# Fitting a minibinder to a Methanothrix recombinase

The surface this binder covers is a largely hydrophobic patch, formed by neighbouring helices and a proline-bearing turn, on a tyrosine-type recombinase/integrase from Methanothrix. The binder is a helical protein of 73 residues. Every structure and outcome below comes from prediction, and none has been measured.

Target sequence: MHPEDFLSLDEWHKLLAAAPTLREAALLWLMAGCGLRVSEVAALKVEHLDGTGGYLHVVNGKGGKRRTSILPKPVIDALDAHLQGKDSGYIFEGRDQGHISTRQIQRLLDEAAERAGLQETRMGKMRQRKR

Starting binder: MKTFKDIVADFVAEELGIDKEDAKKLVEDPESYIKFIALMFAVSGFGYSKEEAEKYKEEVKEYAKKELEKLKQ

Structure prediction before any mutation:
Amino acid sequence: MHPEDFLSLDEWHKLLAAAPTLREAALLWLMAGCGLRVSEVAALKVEHLDGTGGYLHVVNGKGGKRRTSILPKPVIDALDAHLQGKDSGYIFEGRDQGHISTRQIQRLLDEAAERAGLQETRMGKMRQRKR
Amino acid sequence: MKTFKDIVADFVAEELGIDKEDAKKLVEDPESYIKFIALMFAVSGFGYSKEEAEKYKEEVKEYAKKELEKLKQ
């Protein structure tokens, strides 16, 4: 068993406090606060976000099932600030009109953990827990 | 450009009913900033019961009040 299946709440708070950009802060919040898998965060599109209603429509690649998560206002504010009026496409862009890769997300998490003073072995615990 | 500290400051100002400029000063203190992030988790229901979140909010409100008094001295 991997003992690093999740970070403590205190570690999540420190990680978010160390995020250097709105993009990274929003990404971290979606993982920690909304329980999204790395692949789900990477594939989010602006049209999946209902900022007025406070909902996020998530399509799970496994089985193709969809679910709706409630977005707290701070997450909505961070996403709005990150998007800067963008109304279509991927929330987290990568190269060539694609989305951010899971490897890029992992690198961002590793860098944030280093800034927060977290041990590298604990970064393997950044898997989201079941609800 | 807006930062995550700006987001946290806006949240704190509204949630605790304090002036936005005061909230901006508080988020520059690392200890205060982490407490405010924890408050964001608490009021969002992540890791806190409703009762725990309300208790923590009152504690952070008193903390912020004391820190602002220190900044005025």

The binder's third helix lays I37, M40 and F41 across the target's H13, L16 and W29. Its first helix sets F4 against target L16, L22 and A25, and a loop brings F46 to target P72. Each variant is built on the best design so far and compared with it. Substituted residues always belong to the binder.

## 1. Y33→N, I34→T, I37→E and F41→Y

Together, these third-helix substitutions are predicted to be strongly deleterious, and no reliable complex emerges. I37 originally rests on target H13, L16 and A17, while F41 lies among L9, H13, L16, W29 and A32. Adding polarity to this greasy face probably costs packing, though no single substitution can be blamed.

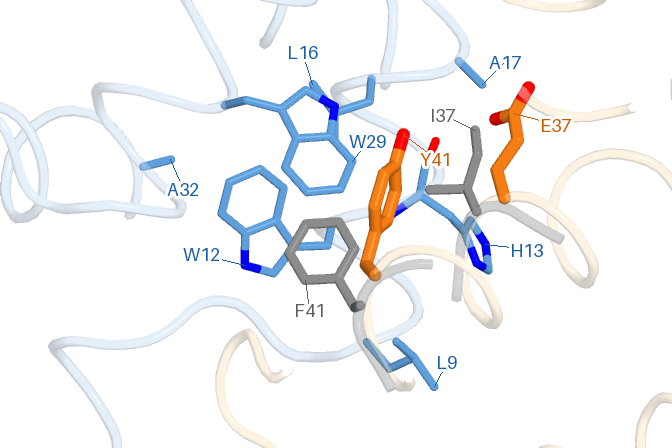
F41→Y and I37→E near target H13, L16 and W29, with old side chains in gray, new ones in orange and target residues in blue. Each close-up shows one of several predicted models, with close polar atoms joined by dashes; the discussion ignores those that don't recur across predictions.

## 2. F41→L

Leucine at position 41 is predicted to be strongly deleterious. The phenylalanine reaches from target L9 across to W29, whereas the variant cannot be placed with confidence. Leucine is also hydrophobic, so the site may need the flat shape of a ring.

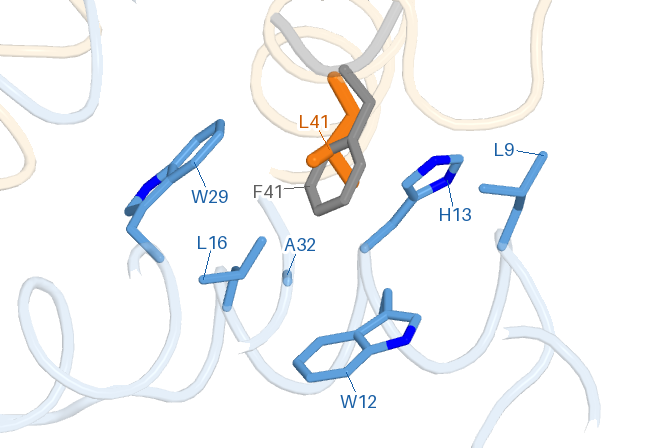
F41→L among target L9, H13, L16 and W29.

## 3. F11→L, I34→L, A38→L and F46→Y

This set is predicted to be severely deleterious, leaving the binding mode uncertain. Beforehand, F11 meets target P74, I34 grazes the H13 helix, A38 sits against H13, and F46 covers G33 and P72. A larger residue at 38 could crowd the histidine, but that effect is not isolated.

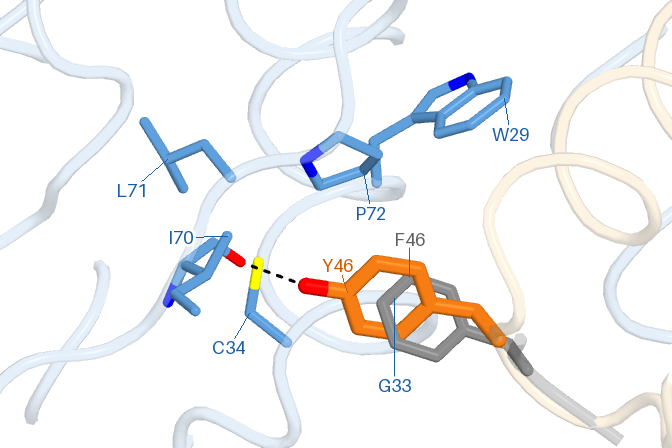
F46→Y beside target W29, G33 and P72.

## 4. K2→M, F4→A, I7→Y and A38→N

A strongly deleterious effect is predicted, with no dependable docking. Alanine removes the ring that F4 presses onto target L16, L22 and A25, while tyrosine adds bulk where I7 meets D77 and A78. Either could matter, as could the other substitutions.

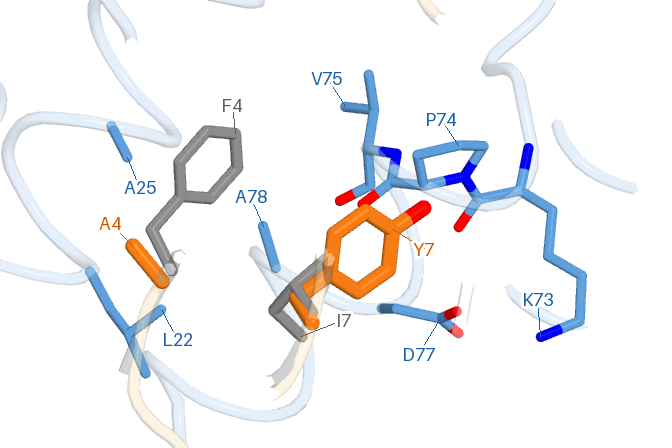
I7→Y and F4→A, overlaid on the earlier design's pose, near target L22, A25, D77 and A78.

## 5. F41→H

Histidine here is predicted to be neutral. It keeps contact with target L9, H13 and W29, loses L16 and A32, and forms a hydrogen bond with H13. Nearby, binder F46 picks up target C34. The retained ring and the new bond may offset the lost packing, but the starting design stays in place.

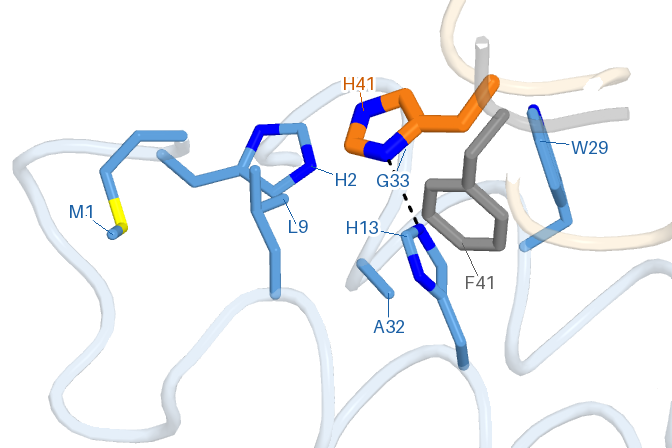
F41→H beside target L9, H13 and W29.

## 6. M1→N

The prediction for this terminal substitution is neutral. Neither methionine nor asparagine makes a lasting contact with the target, so there is little to gain or lose.

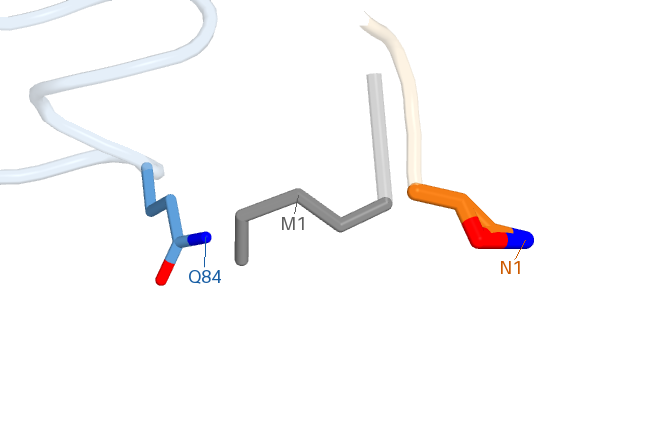
M1→N with target Q84.

## 7. F11→M

Replacing F11 with methionine is predicted to be neutral. Both side chains rest on target P74, and binder F41 gains a contact with target W12. The proline seems content with a flexible hydrophobic partner in place of a ring.

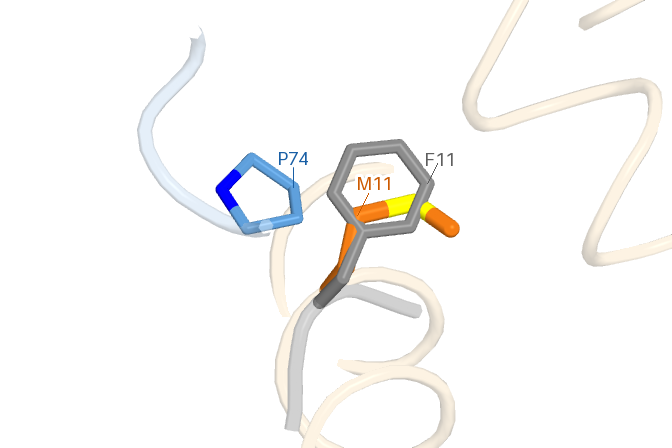
F11→M next to target P74.

## 8. F46→K

This loop substitution is also predicted to be neutral. Phenylalanine lies against target G33 and P72, whereas lysine only brushes L9, A32 and G33, and binder Y48 loses its contact with L9. That so much can loosen without penalty suggests the loop is a secondary part of the interface.

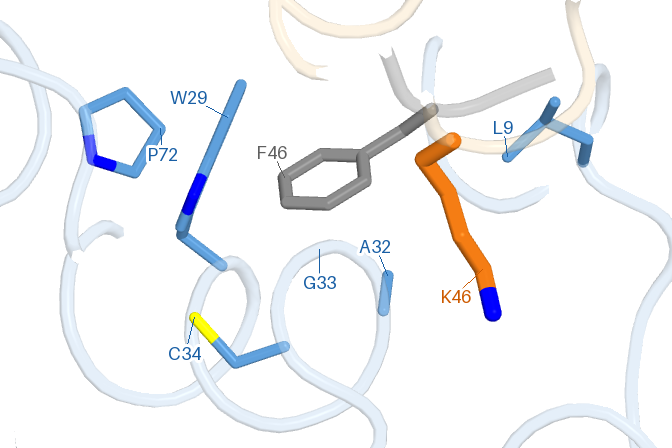
F46→K near target L9, A32, G33 and P72.

## 9. K2→M, T3→M, F4→W and F41→I

The combination is predicted to be highly deleterious and yields no trustworthy placement. K2 and T3 only skim target L22, but F4 and F41 are well packed. Losing the ring at 41 echoes variant 2, although the bulkier tryptophan at 4 may also contribute.

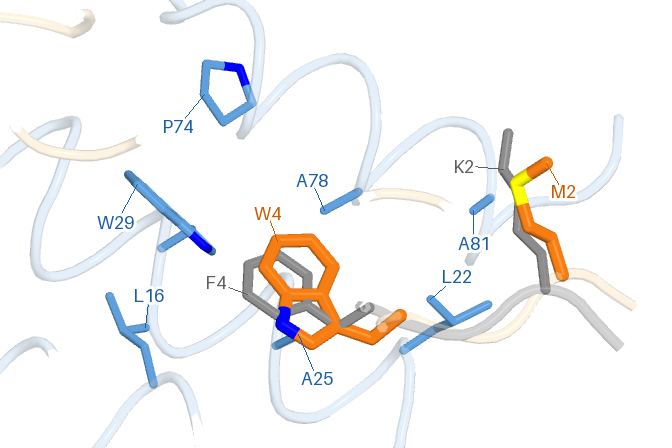
F4→W and K2→M near target L16, L22, A25 and A81.

## 10. I37→K

On its own, lysine at 37 is predicted to be strongly deleterious. Isoleucine fits against target H13, L16 and A17, and without it no convincing complex is found. The likely cause is a charge placed on a surface that offers it no acidic partner.

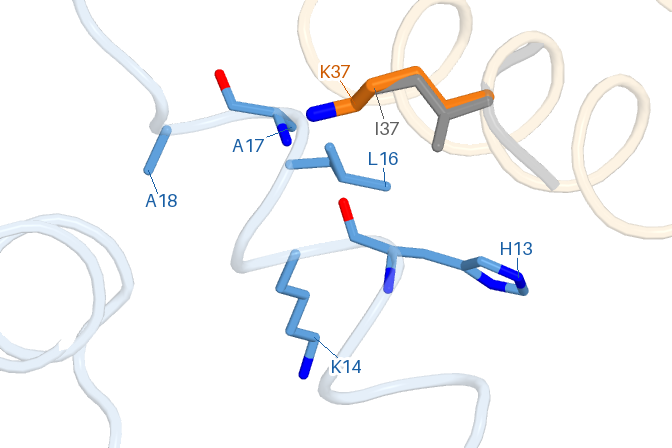
I37→K, overlaid on the earlier design's pose, near target H13, L16 and A17.

## 11. M1→Y

Tyrosine at the N-terminus is predicted to be neutral. It reaches target D77, where methionine had no stable partner. An added contact at a probably mobile chain end need not improve a design.

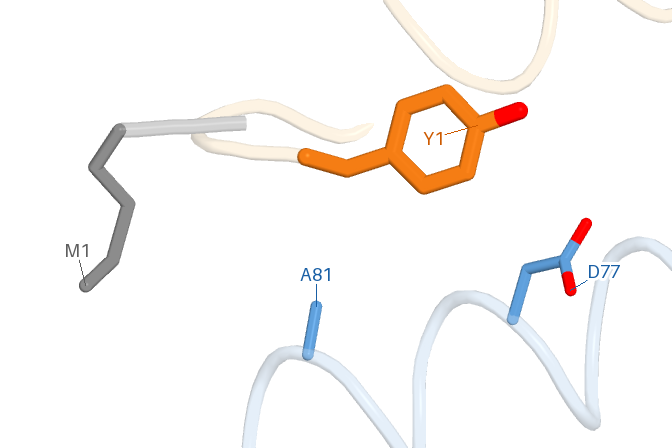
M1→Y near target D77 and A81, with the old binder overlaid on the new pose.

## 12. F4→E, I34→L, F46→L and Y48→N

These substitutions are predicted to be strongly deleterious, and the binder's position becomes uncertain. They strip aromatic rings from the target's L22 region, from P72 and from L9. Glutamate in the nonpolar site of F4 is a plausible culprit, though it is never tested alone.

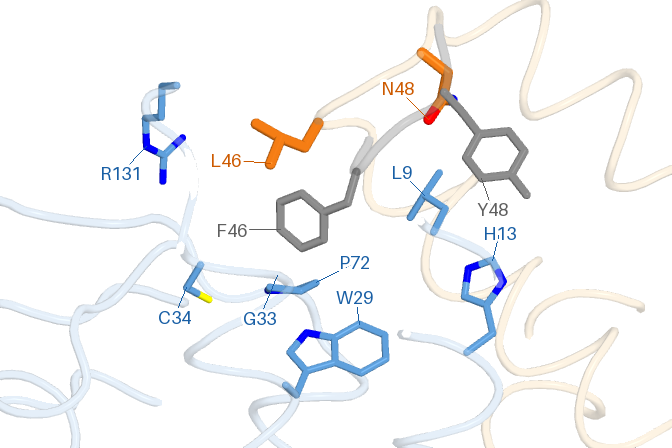
F46→L and Y48→N, overlaid on the earlier design's pose, near target L9, G33 and P72.

## 13. K2→R, I7→G, F11→W and I34→A

This variant is predicted to be deleterious, although it still docks. Glycine gives up the contacts of I7 with target D77 and A78, W11 stays on P74, and R2 and A34 touch the target only lightly. Binder F4 gains target P74 and V75, and binder M40 gains P72. Glycine may loosen the first helix, but the causes cannot be separated.

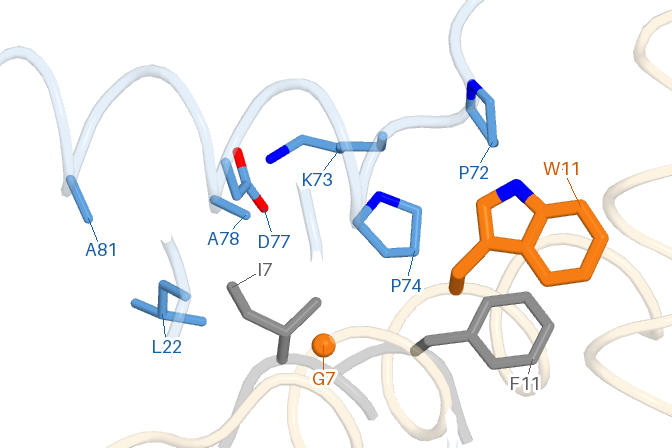
I7→G and F11→W near target P74, D77 and A78.

## 14. F41→Y

Tyrosine alone at 41 is predicted to be deleterious. The ring keeps target L9, H13, W29 and A32 but trades L16 for G33, and binder Y48 loses L9. Unlike histidine, it gains no hydrogen bond, so its hydroxyl may displace the ring without compensation.

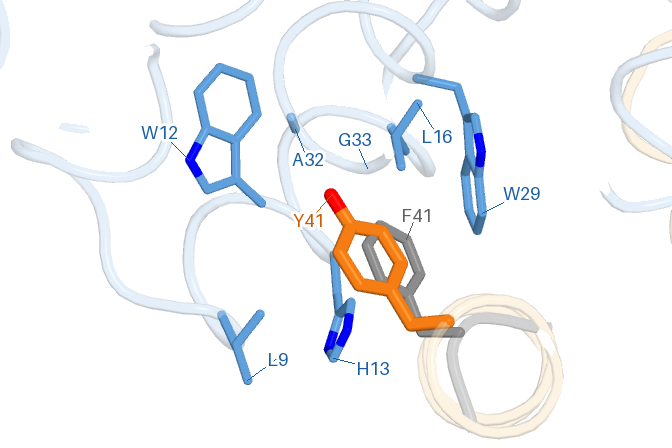
F41→Y among target L9, H13, L16, W29 and G33.

## 15. F4→Y

This substitution is predicted to be strongly beneficial. The ring keeps target L22 and A25, exchanges L16 for W29, and forms a hydrogen bond with that tryptophan. Binder I7 moves from target D77 and A78 to A81, I34 and F41 gain target A17 and W12 respectively, and M40 leaves P74.

The same hydroxyl added in variant 14 here finds a partner, which probably helps anchor the first helix. This variant becomes the best design so far.

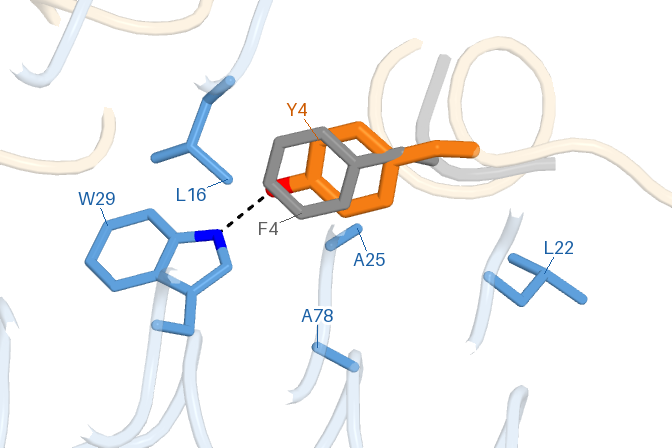
F4→Y beside target L22, A25 and W29.

## 16. A38→G

Glycine at 38 is predicted to be deleterious. The alanine methyl rests on target H13, which glycine hardly reaches. Binder I34 loses target A17, although M40 and S44 gain P74 and P72. Lost packing and greater helix flexibility may both contribute, and the F4→Y design is kept.

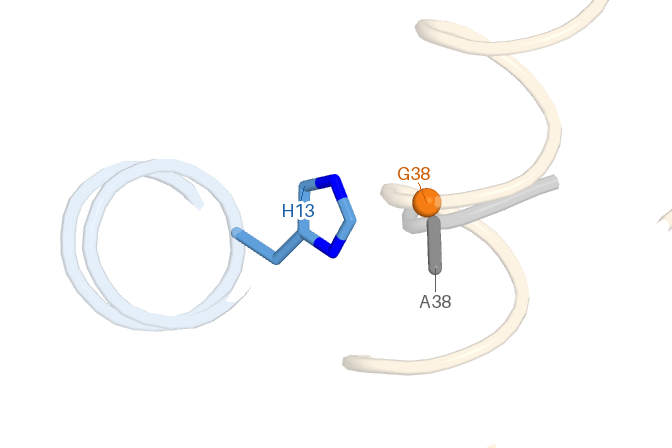
A38→G next to target H13.

## 17. Y33→R, A38→G, F46→M and Y56→I

As a group, these are predicted to be beneficial. Arginine keeps the contact of Y33 with target A17 and adds a hydrogen bond to its backbone. Methionine retains the hold F46 now has on W29 and P72, swapping G33 for A32. G38 again only grazes H13, and position 56 stays clear of the target.

Elsewhere, binder Y4 gains a hydrogen bond to the backbone of target L16 and exchanges L22 for A19, I34 gains K14, and F41 loses A32. Since A38→G is deleterious alone, the other substitutions presumably outweigh it, but none can be credited individually. All four are carried forward.

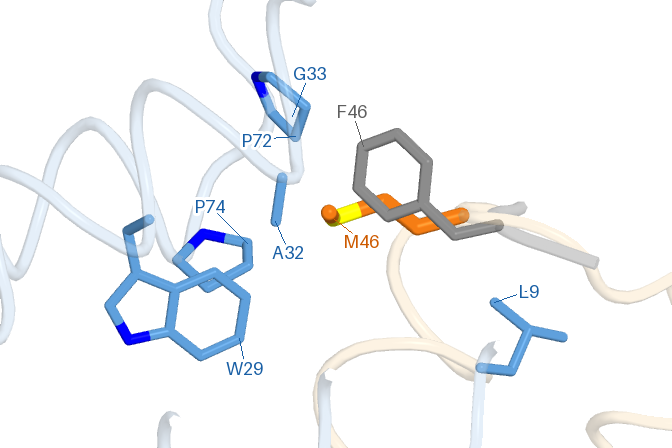
F46→M near target W29, A32, G33 and P72.

## 18. E28→K

Reversing this charge is predicted to be neutral. Position 28, in the second helix, has no persistent target contact with either side chain, and the substitution is not kept.

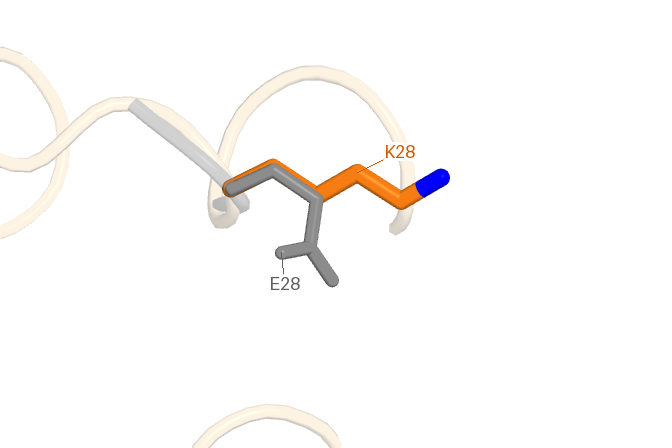
E28→K, with no target residue close enough to be drawn.

## What the target asks of a binder

The best design overall is variant 17, which carries F4→Y, Y33→R, A38→G, F46→M and Y56→I. It is predicted to be much better than the start, and its interface is modelled with confidence.

Final binder: MKTYKDIVADFVAEELGIDKEDAKKLVEDPESRIKFIGLMFAVSGMGYSKEEAEKIKEEVKEYAKKELEKLKQ

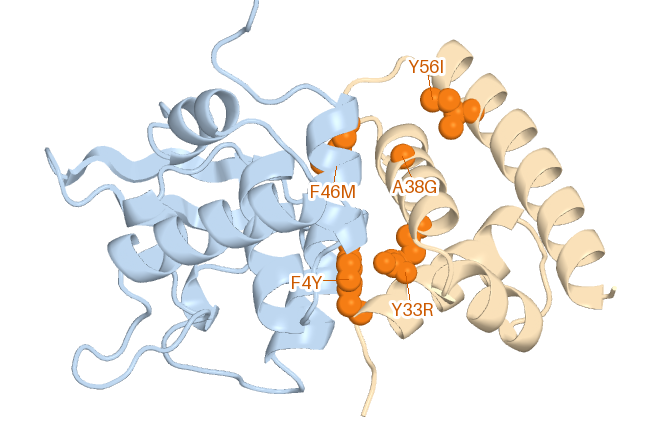
The final complex, with the target in pale blue, the binder in pale orange and side chains that differ from the start as orange spheres.

The predictions favor a hydrophobic core on target L9, H13, L16 and W29, supplied chiefly by binder I37 and F41, with M40 alongside. Position 37 suits a nonpolar side chain, and position 41 a compact ring, either phenylalanine or histidine. At position 4 they favor tyrosine, which packs against target A19 and A25 while hydrogen bonding to W29 and the L16 backbone.

Around this core, arginine at 33 and methionine at 46 fit the target's A17 and P72 regions, though their support comes only from a combined variant. Positions 1, 11, 28 and 46 tolerate the single substitutions tried. The predictions argue against lysine at 37, leucine or tyrosine at 41, glycine at 38 on its own, and stripping several packed side chains at once.